The target is an XRE family transcriptional regulator from Macrococcus: MTDKDIVQAIKWHRENKEIKSQDVAEMLGHIPSKYSKIERGEQVITGLELVKIAEYFGMTVEELVRVPSRKR

The starting binder is an antibody Fv: VH: EVQLVESGGGLVQPGGSLRLSCAASGFTDDDFHTHWVRQAPGKGLEWVASIDTDRDKTSYADSVKGRFTISADTSKNTAYLQMNSLRAEDTAVYYCARIDHSRRRPGVAQPAFAYWGQGTLVTVSS VL: DIQMTQSPSSLSASVGDRVTITCRASQSVGRNLAWYQQKPGKAPKLLIYSASYLLSGVPSRFSGSRSGTDFTLTISSLQPEDFATYYCQQDYPYRTFGQGTKVEIK

Here is the predicted structure of the unmutated complex.
Amino acid sequence: MTDKDIVQAIKWHRENKEIKSQDVAEMLGHIPSKYSKIERGEQVITGLELVKIAEYFGMTVEELVRVPSRKR
Amino acid sequence: EVQLVESGGGLVQPGGSLRLSCAASGFTDDDFHTHWVRQAPGKGLEWVASIDTDRDKTSYADSVKGRFTISADTSKNTAYLQMNSLRAEDTAVYYCARIDHSRRRPGVAQPAFAYWGQGTLVTVSS
Amino acid sequence: DIQMTQSPSSLSASVGDRVTITCRASQSVGRNLAWYQQKPGKAPKLLIYSASYLLSGVPSRFSGSRSGTDFTLTISSLQPEDFATYYCQQDYPYRTFGQGTKVEIK
Repeated sequence: MTDKDIVQAIKWHRENKEIKSQDVAEMLGHIPSKYSKIERGEQVITGLELVKIAEYFGMTVEELVRVPSRKR
Repeated sequence: EVQLVESGGGLVQPGGSLRLSCAASGFTDDDFHTHWVRQAPGKGLEWVASIDTDRDKTSYADSVKGRFTISADTSKNTAYLQMNSLRAEDTAVYYCARIDHSRRRPGVAQPAFAYWGQGTLVTVSS
Repeated sequence: DIQMTQSPSSLSASVGDRVTITCRASQSVGRNLAWYQQKPGKAPKLLIYSASYLLSGVPSRFSGSRSGTDFTLTISSLQPEDFATYYCQQDYPYRTFGQGTKVEIK
């Protein structure tokens, strides 16, 4: 599992829940461009950010970092 | 005032086609993400399809994949559900629904359907 | 697919009763569960999201809770306007509804 795999999974869940990236940025205390870079894999996501995102989505970290096997 | 209005329901024979419309008004956000949820007579709710025009993404339930096509005309604030190869089990009231993107709550997101139309009845029968 | 199993399928109750409806997910969905109320001939109405968060304008007699994969909708004192069918819905992953619980007047 790579950093890219993790942020791709986060993006998948965020989009499935229709959560705006700017809302995640605000929750983390980031400007929108910083969160966008994290989600694109251009900045490294921290463990604290990962935990906070999981809580915001109502998920465990284990759930958050994996894309469901069944396709839409 | 936020409103969703479905139209285009009716009686159609098996194997036929029908196009449903969902007209949206009063929404203040730029995102156009609309869902179709159906309910067969006397039965429960079933999610059918969704369109997200910001990401050019469509999604379908397995029960309709390959037969139904969701689309949107954002200049008219309207989503469409093109239903082809209709079957008796597609008989249902079809609702369009949306998430409330205008709400923010610290600590938790709200991905549930806050807005629903009145529904439009599709009957597939010989 | 995640299956949402509601129980009971129907119940009869009197005004003033405490009513409890249960929804079980076939696997963990975290807190990603909503409750809807539907009256005949009407669209569903959102009551609760994220397991326990009451939507603004919904009476405080409605509450939701979670224990693992078991979710509960409680009506503390049933009112005449609460006779309806109630659905749970998970949003992880995708969206799946329970089969419904009909609450009828006794």

The site takes in the target's helical stretch from W12 to K17, the loop from E18 to K20, a patch from E55 to E63, and the basic tail around R70 and R72. Binder residues are marked VH or VL and numbered sequentially along each chain; unmarked residues are the target's.

Every structure and outcome here is computed, with each swap judged by how a model rates the interface, and nothing is measured. Each mutant is built on and compared with the best design so far, the incumbent.

## Mutant 1: CDR-H2 and CDR-L3

What do VH R55->H and VL D91->E do together?

Prediction: The pair is expected to hurt. VH R55 forms a salt bridge with E15, while VL D91 forms one with K17 and hydrogen-bonds to N16 through its backbone. Neither replacement holds a steady contact. Histidine is shorter and mostly neutral, and glutamate may overreach, but their effects cannot be separated.

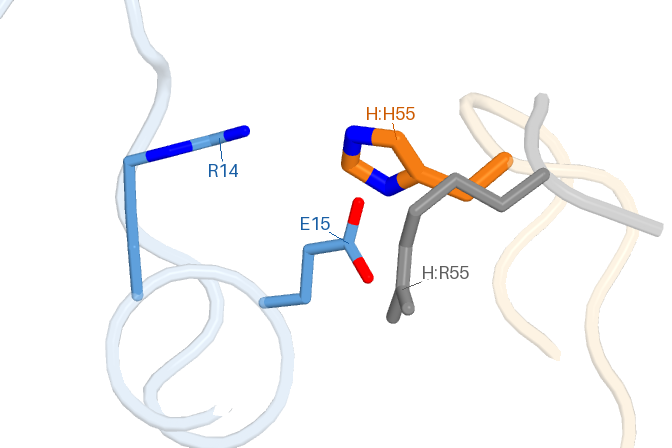
VH R55->H near R14 and E15, with the old side chain gray, the new one orange and target residues blue. Only one of the repeated predictions is pictured each time, with dashes for its possible hydrogen bonds; the text follows the consensus of the predictions, so the two can differ.

## Mutant 2: Two prolines

How do VH I99->P and VL Y94->P fare?

Prediction: They come out behind, and the model cannot place the antibody reliably. In the incumbent, VH I99 rests against E18, and VL Y94 lies against W12, R70 and R72. Proline removes the aromatic ring and constrains both loops, either of which could matter.

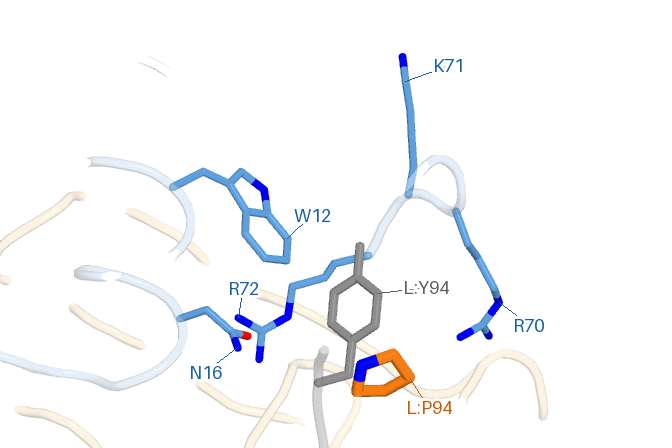
VL Y94->P, laid onto the earlier pose, with W12, N16, R70, K71 and R72.

## Mutant 3: Both third loops

What about VH G107->N with VL R95->P?

Prediction: This mutant is less likely to bind, by the model. VH 107 only grazes E55 and Y56 either way. The clearer change is in CDR-L3, where VL R95 loses its hydrogen bond to the N16 backbone and VL D91 also lets go of N16. That suggests the proline is responsible, without isolating it.

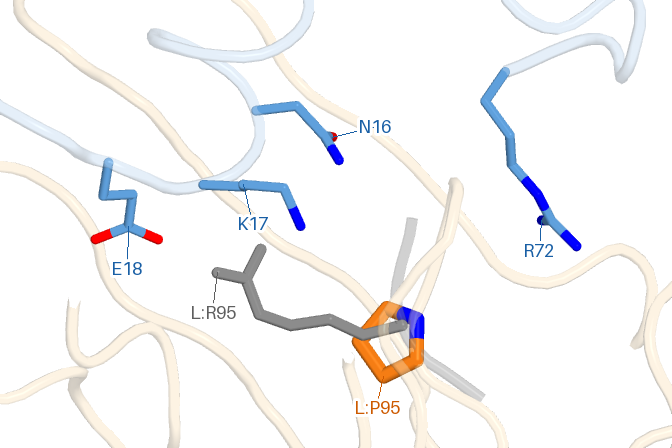
VL R95->P beside N16, K17, E18 and R72.

## Mutant 4: Valine in CDR-H2

What happens with VH R55->V alone?

Prediction: It is tolerated in the model, and the incumbent stays. Valine gives up the salt bridge but still touches E15. The charge pair appears dispensable, perhaps because water competes for it, which casts suspicion on the VL swap in mutant 1.

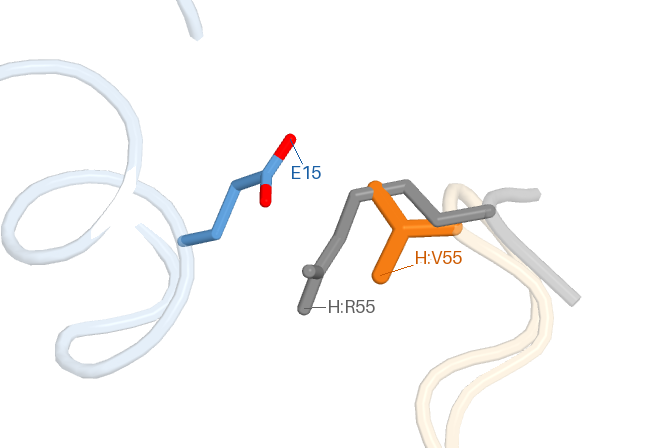
VH R55->V next to E15.

## Mutant 5: Two VL arginines

How does the model take VL R31->L and VL R95->Y?

Prediction: The pair is severely damaging, leaving no trustworthy binding arrangement. VL R31 bonds to G58 backbone to backbone, which leucine could in principle also do. VL R95 bonds to the N16 backbone, and a rigid tyrosine may fit poorly there, though neither swap is tested alone.

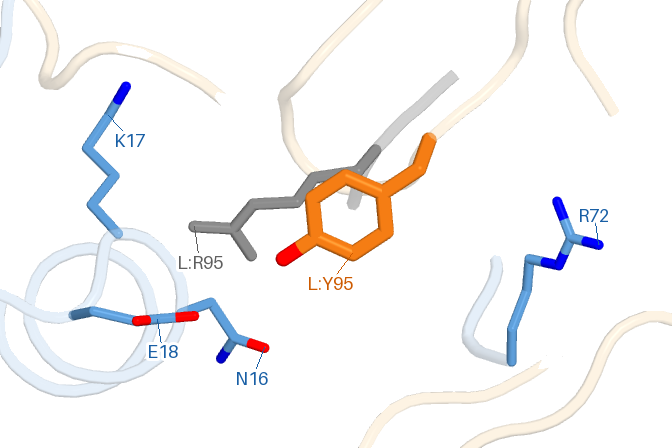
VL R95->Y with N16, K17, E18 and R72.

## Mutant 6: A charge reversal

Does VH R105->E matter?

Prediction: The outlook is essentially unchanged, so the swap is not kept. Both residues merely brush Y56, suggesting that this CDR-H3 position is too peripheral for its charge to count.

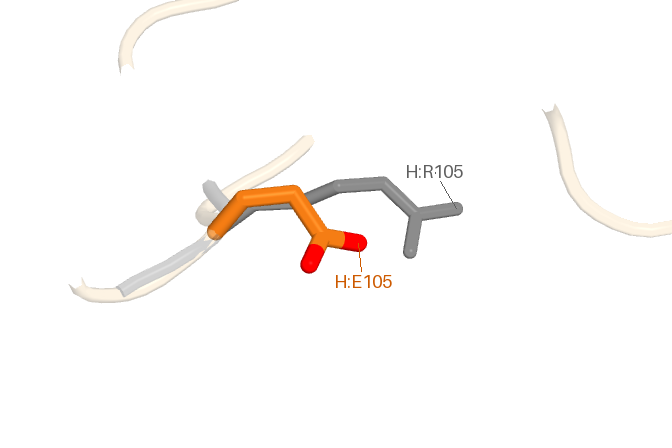
VH R105->E, with no target residue close enough to draw.

## Mutant 7: Two glutamines

What follows from VH D31->Q and VH S59->Q?

Prediction: The mutant finishes about level with the incumbent, which remains. Glutamine at VH 31 still lies against K20 but cannot form aspartate's salt bridge, and VH 59 loses a faint touch on R72. Neither interaction looks essential.

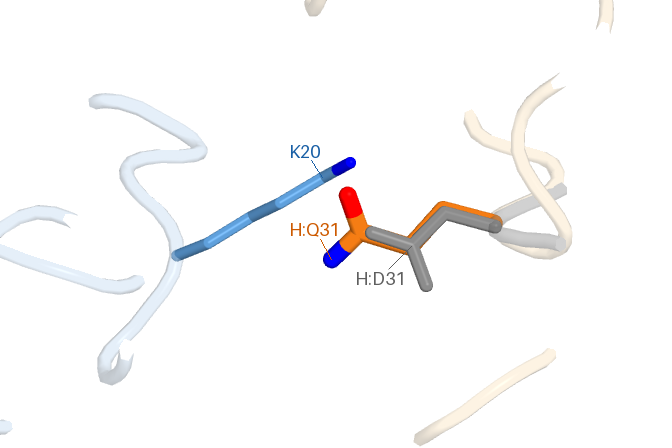
VH D31->Q beside K20.

## Mutant 8: Threonine in CDR-H3

What does VH I99->T do?

Prediction: It is expected to diminish binding, and the docking becomes uncertain. Isoleucine sits against E18, which also takes hydrogen bonds from VH H33, VH H35 and VH H101. Threonine keeps the branched shape but is smaller and polar, so this spot may need a nonpolar surface.

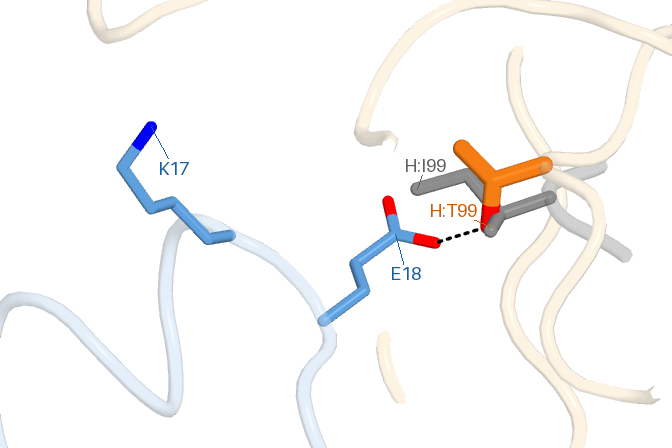
VH I99->T near K17 and E18.

## Mutant 9: Glycine in CDR-L3

How does VL D91->G fare by itself?

Prediction: It falls behind. The backbone bond to N16 survives, but the K17 salt bridge goes, and VL N32 and VL Y92 lose contacts with G58 and E63. Aspartate may both pair with the lysine and steady the surrounding loops.

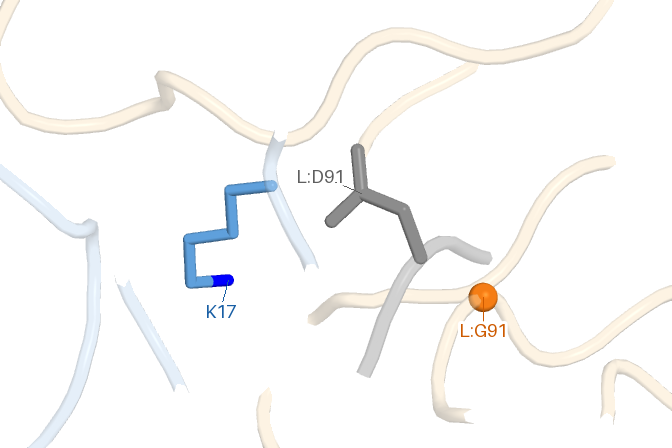
VL D91->G beside K17.

## Mutant 10: An extra methyl

And VH S59->T?

Prediction: The swap is neutral in the model and is left out. Serine only skims R72, and threonine makes no lasting contact, so little seems to be at stake.

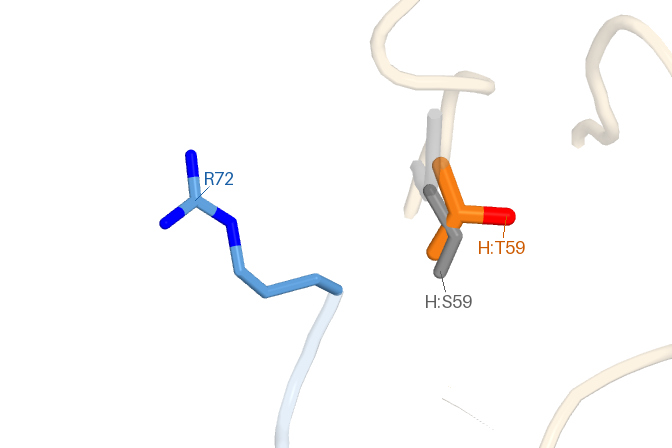
VH S59->T near R72.

## Mutant 11: Moving a proline

What comes of VH A109->P with VH P111->Q?

Prediction: The pair is advantageous in the model and gives a new incumbent. VH P109 keeps alanine's contact with I19 and Y56, although its backbone hydrogen bond to Y56 is gone. VH Q111 lies against K17, as the proline did. These contacts do not explain the gain; a better preorganized CDR-H3 is one possibility.

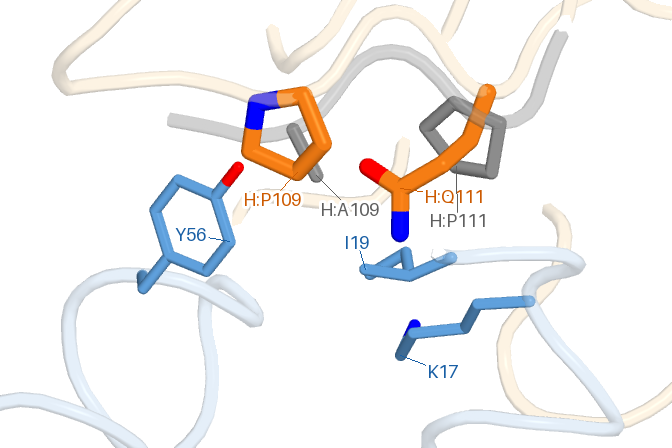
VH A109->P and VH P111->Q with K17, I19 and Y56.

## Mutant 12: The CDR-H1 region

How do VH D31->E and VH H35->K perform?

Prediction: They come out far behind, with no dependable placement on the target. VH D31 pairs with K20, and VH H35 hydrogen-bonds to E18. Since VH 31 accepted glutamine earlier, lysine is the likelier problem. Its charge complements E18, but its length may not suit the space.

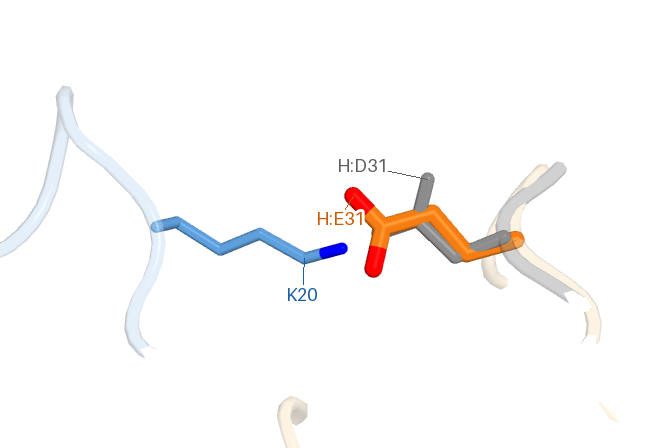
VH D31->E, laid onto the earlier pose, beside K20.

## Mutant 13: Lysine and proline

What about VH R55->K and VH Q111->P?

Prediction: Binding is expected to suffer greatly, and the model settles on no convincing complex. VH R55 pairs with E15 near the like-charged R14, and VH Q111 touches K17. Lysine preserves the charge, whereas the restored proline now sits close to VH P109. Together the prolines may overconstrain the loop, though lysine is not cleared.

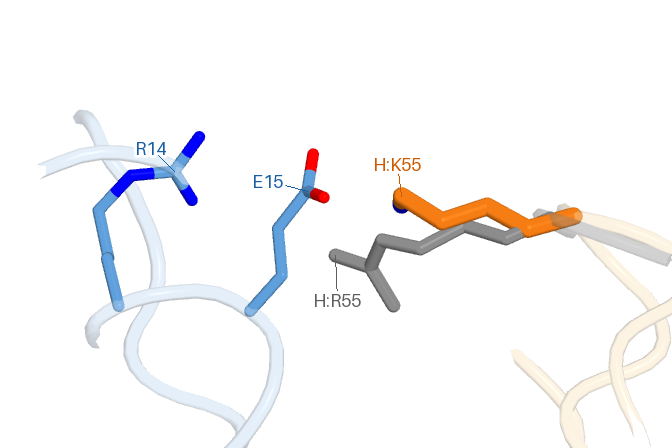
VH R55->K, laid onto the earlier pose, with R14 and E15.

## Mutant 14: Trading branched side chains

What do VH I99->V and VL V29->I achieve?

Prediction: They are expected to help, and both join the incumbent. Valine keeps the contact with E18. It is about threonine's size, so polarity now looks like the trouble in mutant 8. VL I29 grazes E63 as well as G58, and VL Y94 gains a backbone bond to N16 as VL P93 loses one. Neither swap can take sole credit.

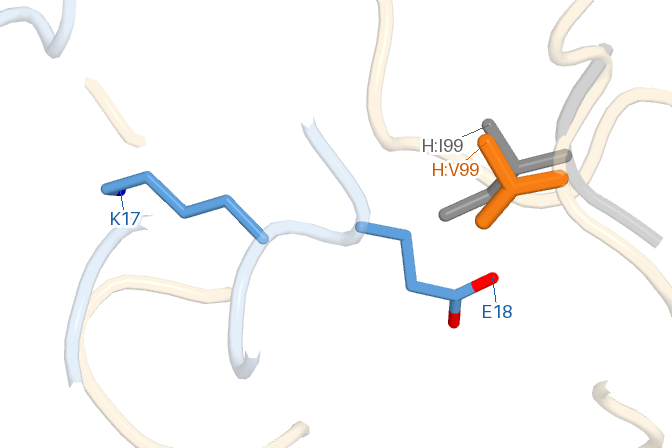
VH I99->V near K17 and E18.

## Mutant 15: Alanine in CDR-L3

What is the effect of VL P93->A?

Prediction: It is predicted to boost binding greatly and is carried forward. Alanine touches W12 and P68 just as proline does, so the explanation probably lies nearby. The VL Y92 backbone now bonds to H13, the VL G30 backbone bonds to E63, and VL S28 settles against E63. Removing the ring may let the VL loops seat more closely.

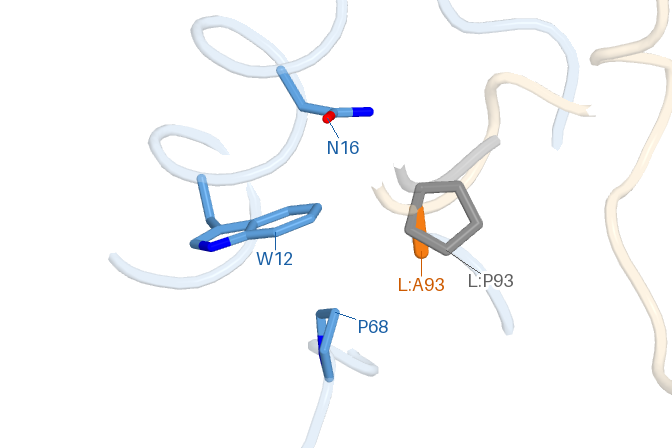
VL P93->A with W12, N16 and P68.

## Mutant 16: CDR-H3 and CDR-L1

How do VH Q111->T and VL G30->H compare?

Prediction: The mutant comes out behind. Threonine touches I19 as well as K17, while histidine meets G58 and M59 and bonds to E63 in place of glycine's backbone. However, VL S28 loses its packing against E63, VL N32 its bond to F57, and VL Y92 its backbone bond to H13. The added bulk may displace these neighbors.

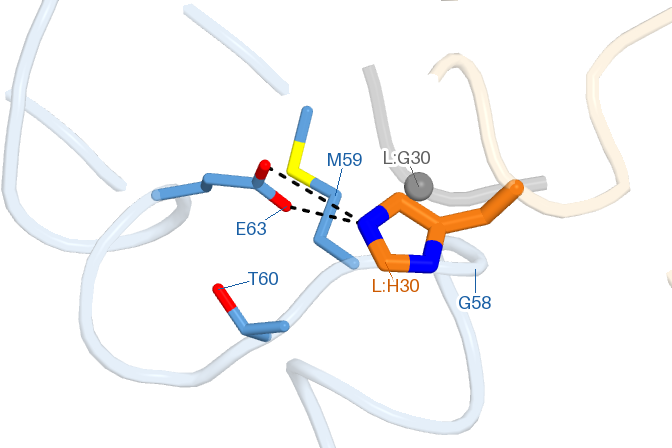
VL G30->H with G58, M59, T60 and E63.

## Mutant 17: Asparagine in CDR-L3

What happens with VL Y92->N?

Prediction: It is expected to hurt. Tyrosine lies against H13, M59 and E63 and hydrogen-bonds to H13, N16 and the E63 backbone. Asparagine offers only a backbone bond to K17, and CDR-L1 loses contacts with E63 too. A small amide apparently cannot span these two parts of the target.

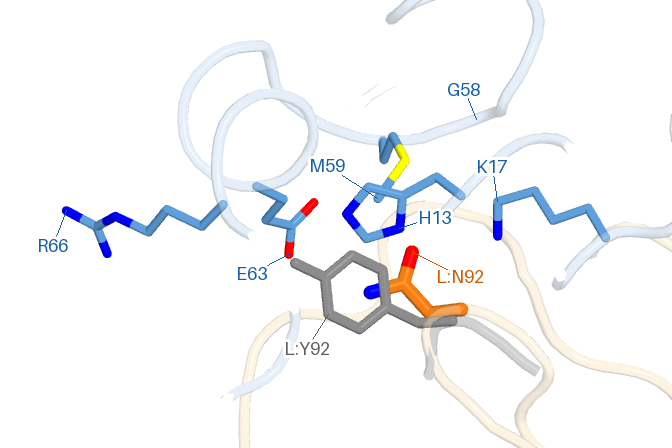
VL Y92->N with H13, K17, G58, M59, E63 and R66.

## What this target wants

Mutant 15 is the overall best, far ahead of the start in the prediction and with a confidently modelled interface. It carries VH I99->V, VH A109->P, VH P111->Q, VL V29->I and VL P93->A.

Its sequence is: VH: EVQLVESGGGLVQPGGSLRLSCAASGFTDDDFHTHWVRQAPGKGLEWVASIDTDRDKTSYADSVKGRFTISADTSKNTAYLQMNSLRAEDTAVYYCARVDHSRRRPGVPQQAFAYWGQGTLVTVSS VL: DIQMTQSPSSLSASVGDRVTITCRASQSIGRNLAWYQQKPGKAPKLLIYSASYLLSGVPSRFSGSRSGTDFTLTISSLQPEDFATYYCQQDYAYRTFGQGTKVEIK

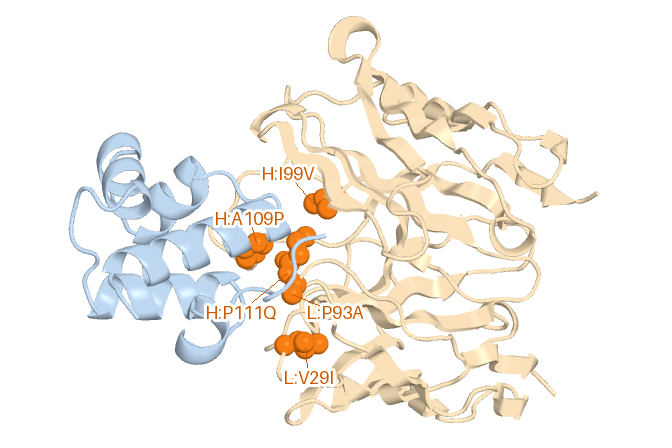
The final complex, target pale blue and binder pale orange, with side chains changed from the start as orange spheres.

The predictions favor a CDR-L3 that fits closely along W12 to K17: aspartate at VL 91, a large aromatic at VL 92 reaching M59 and E63, and alanine rather than proline at VL 93. VL Y94, VL R95 and VL G30 look worth keeping, though each was changed only alongside another swap.

Around E18, they favor keeping the hydrogen-bonding VH histidines and a branched, nonpolar residue at VH 99. Proline at VH 109, against I19 and Y56, does well with glutamine at VH 111. The salt bridges from VH 31 and VH 55 appear optional, and VH 59 and VH 105 accept the changes tried.

The predictions argue against polarity at VH 99 and against stripping down the side chains at VL 91 or VL 92. More tentatively, they discourage lysine at VH 35 and prolines at both VH 109 and VH 111.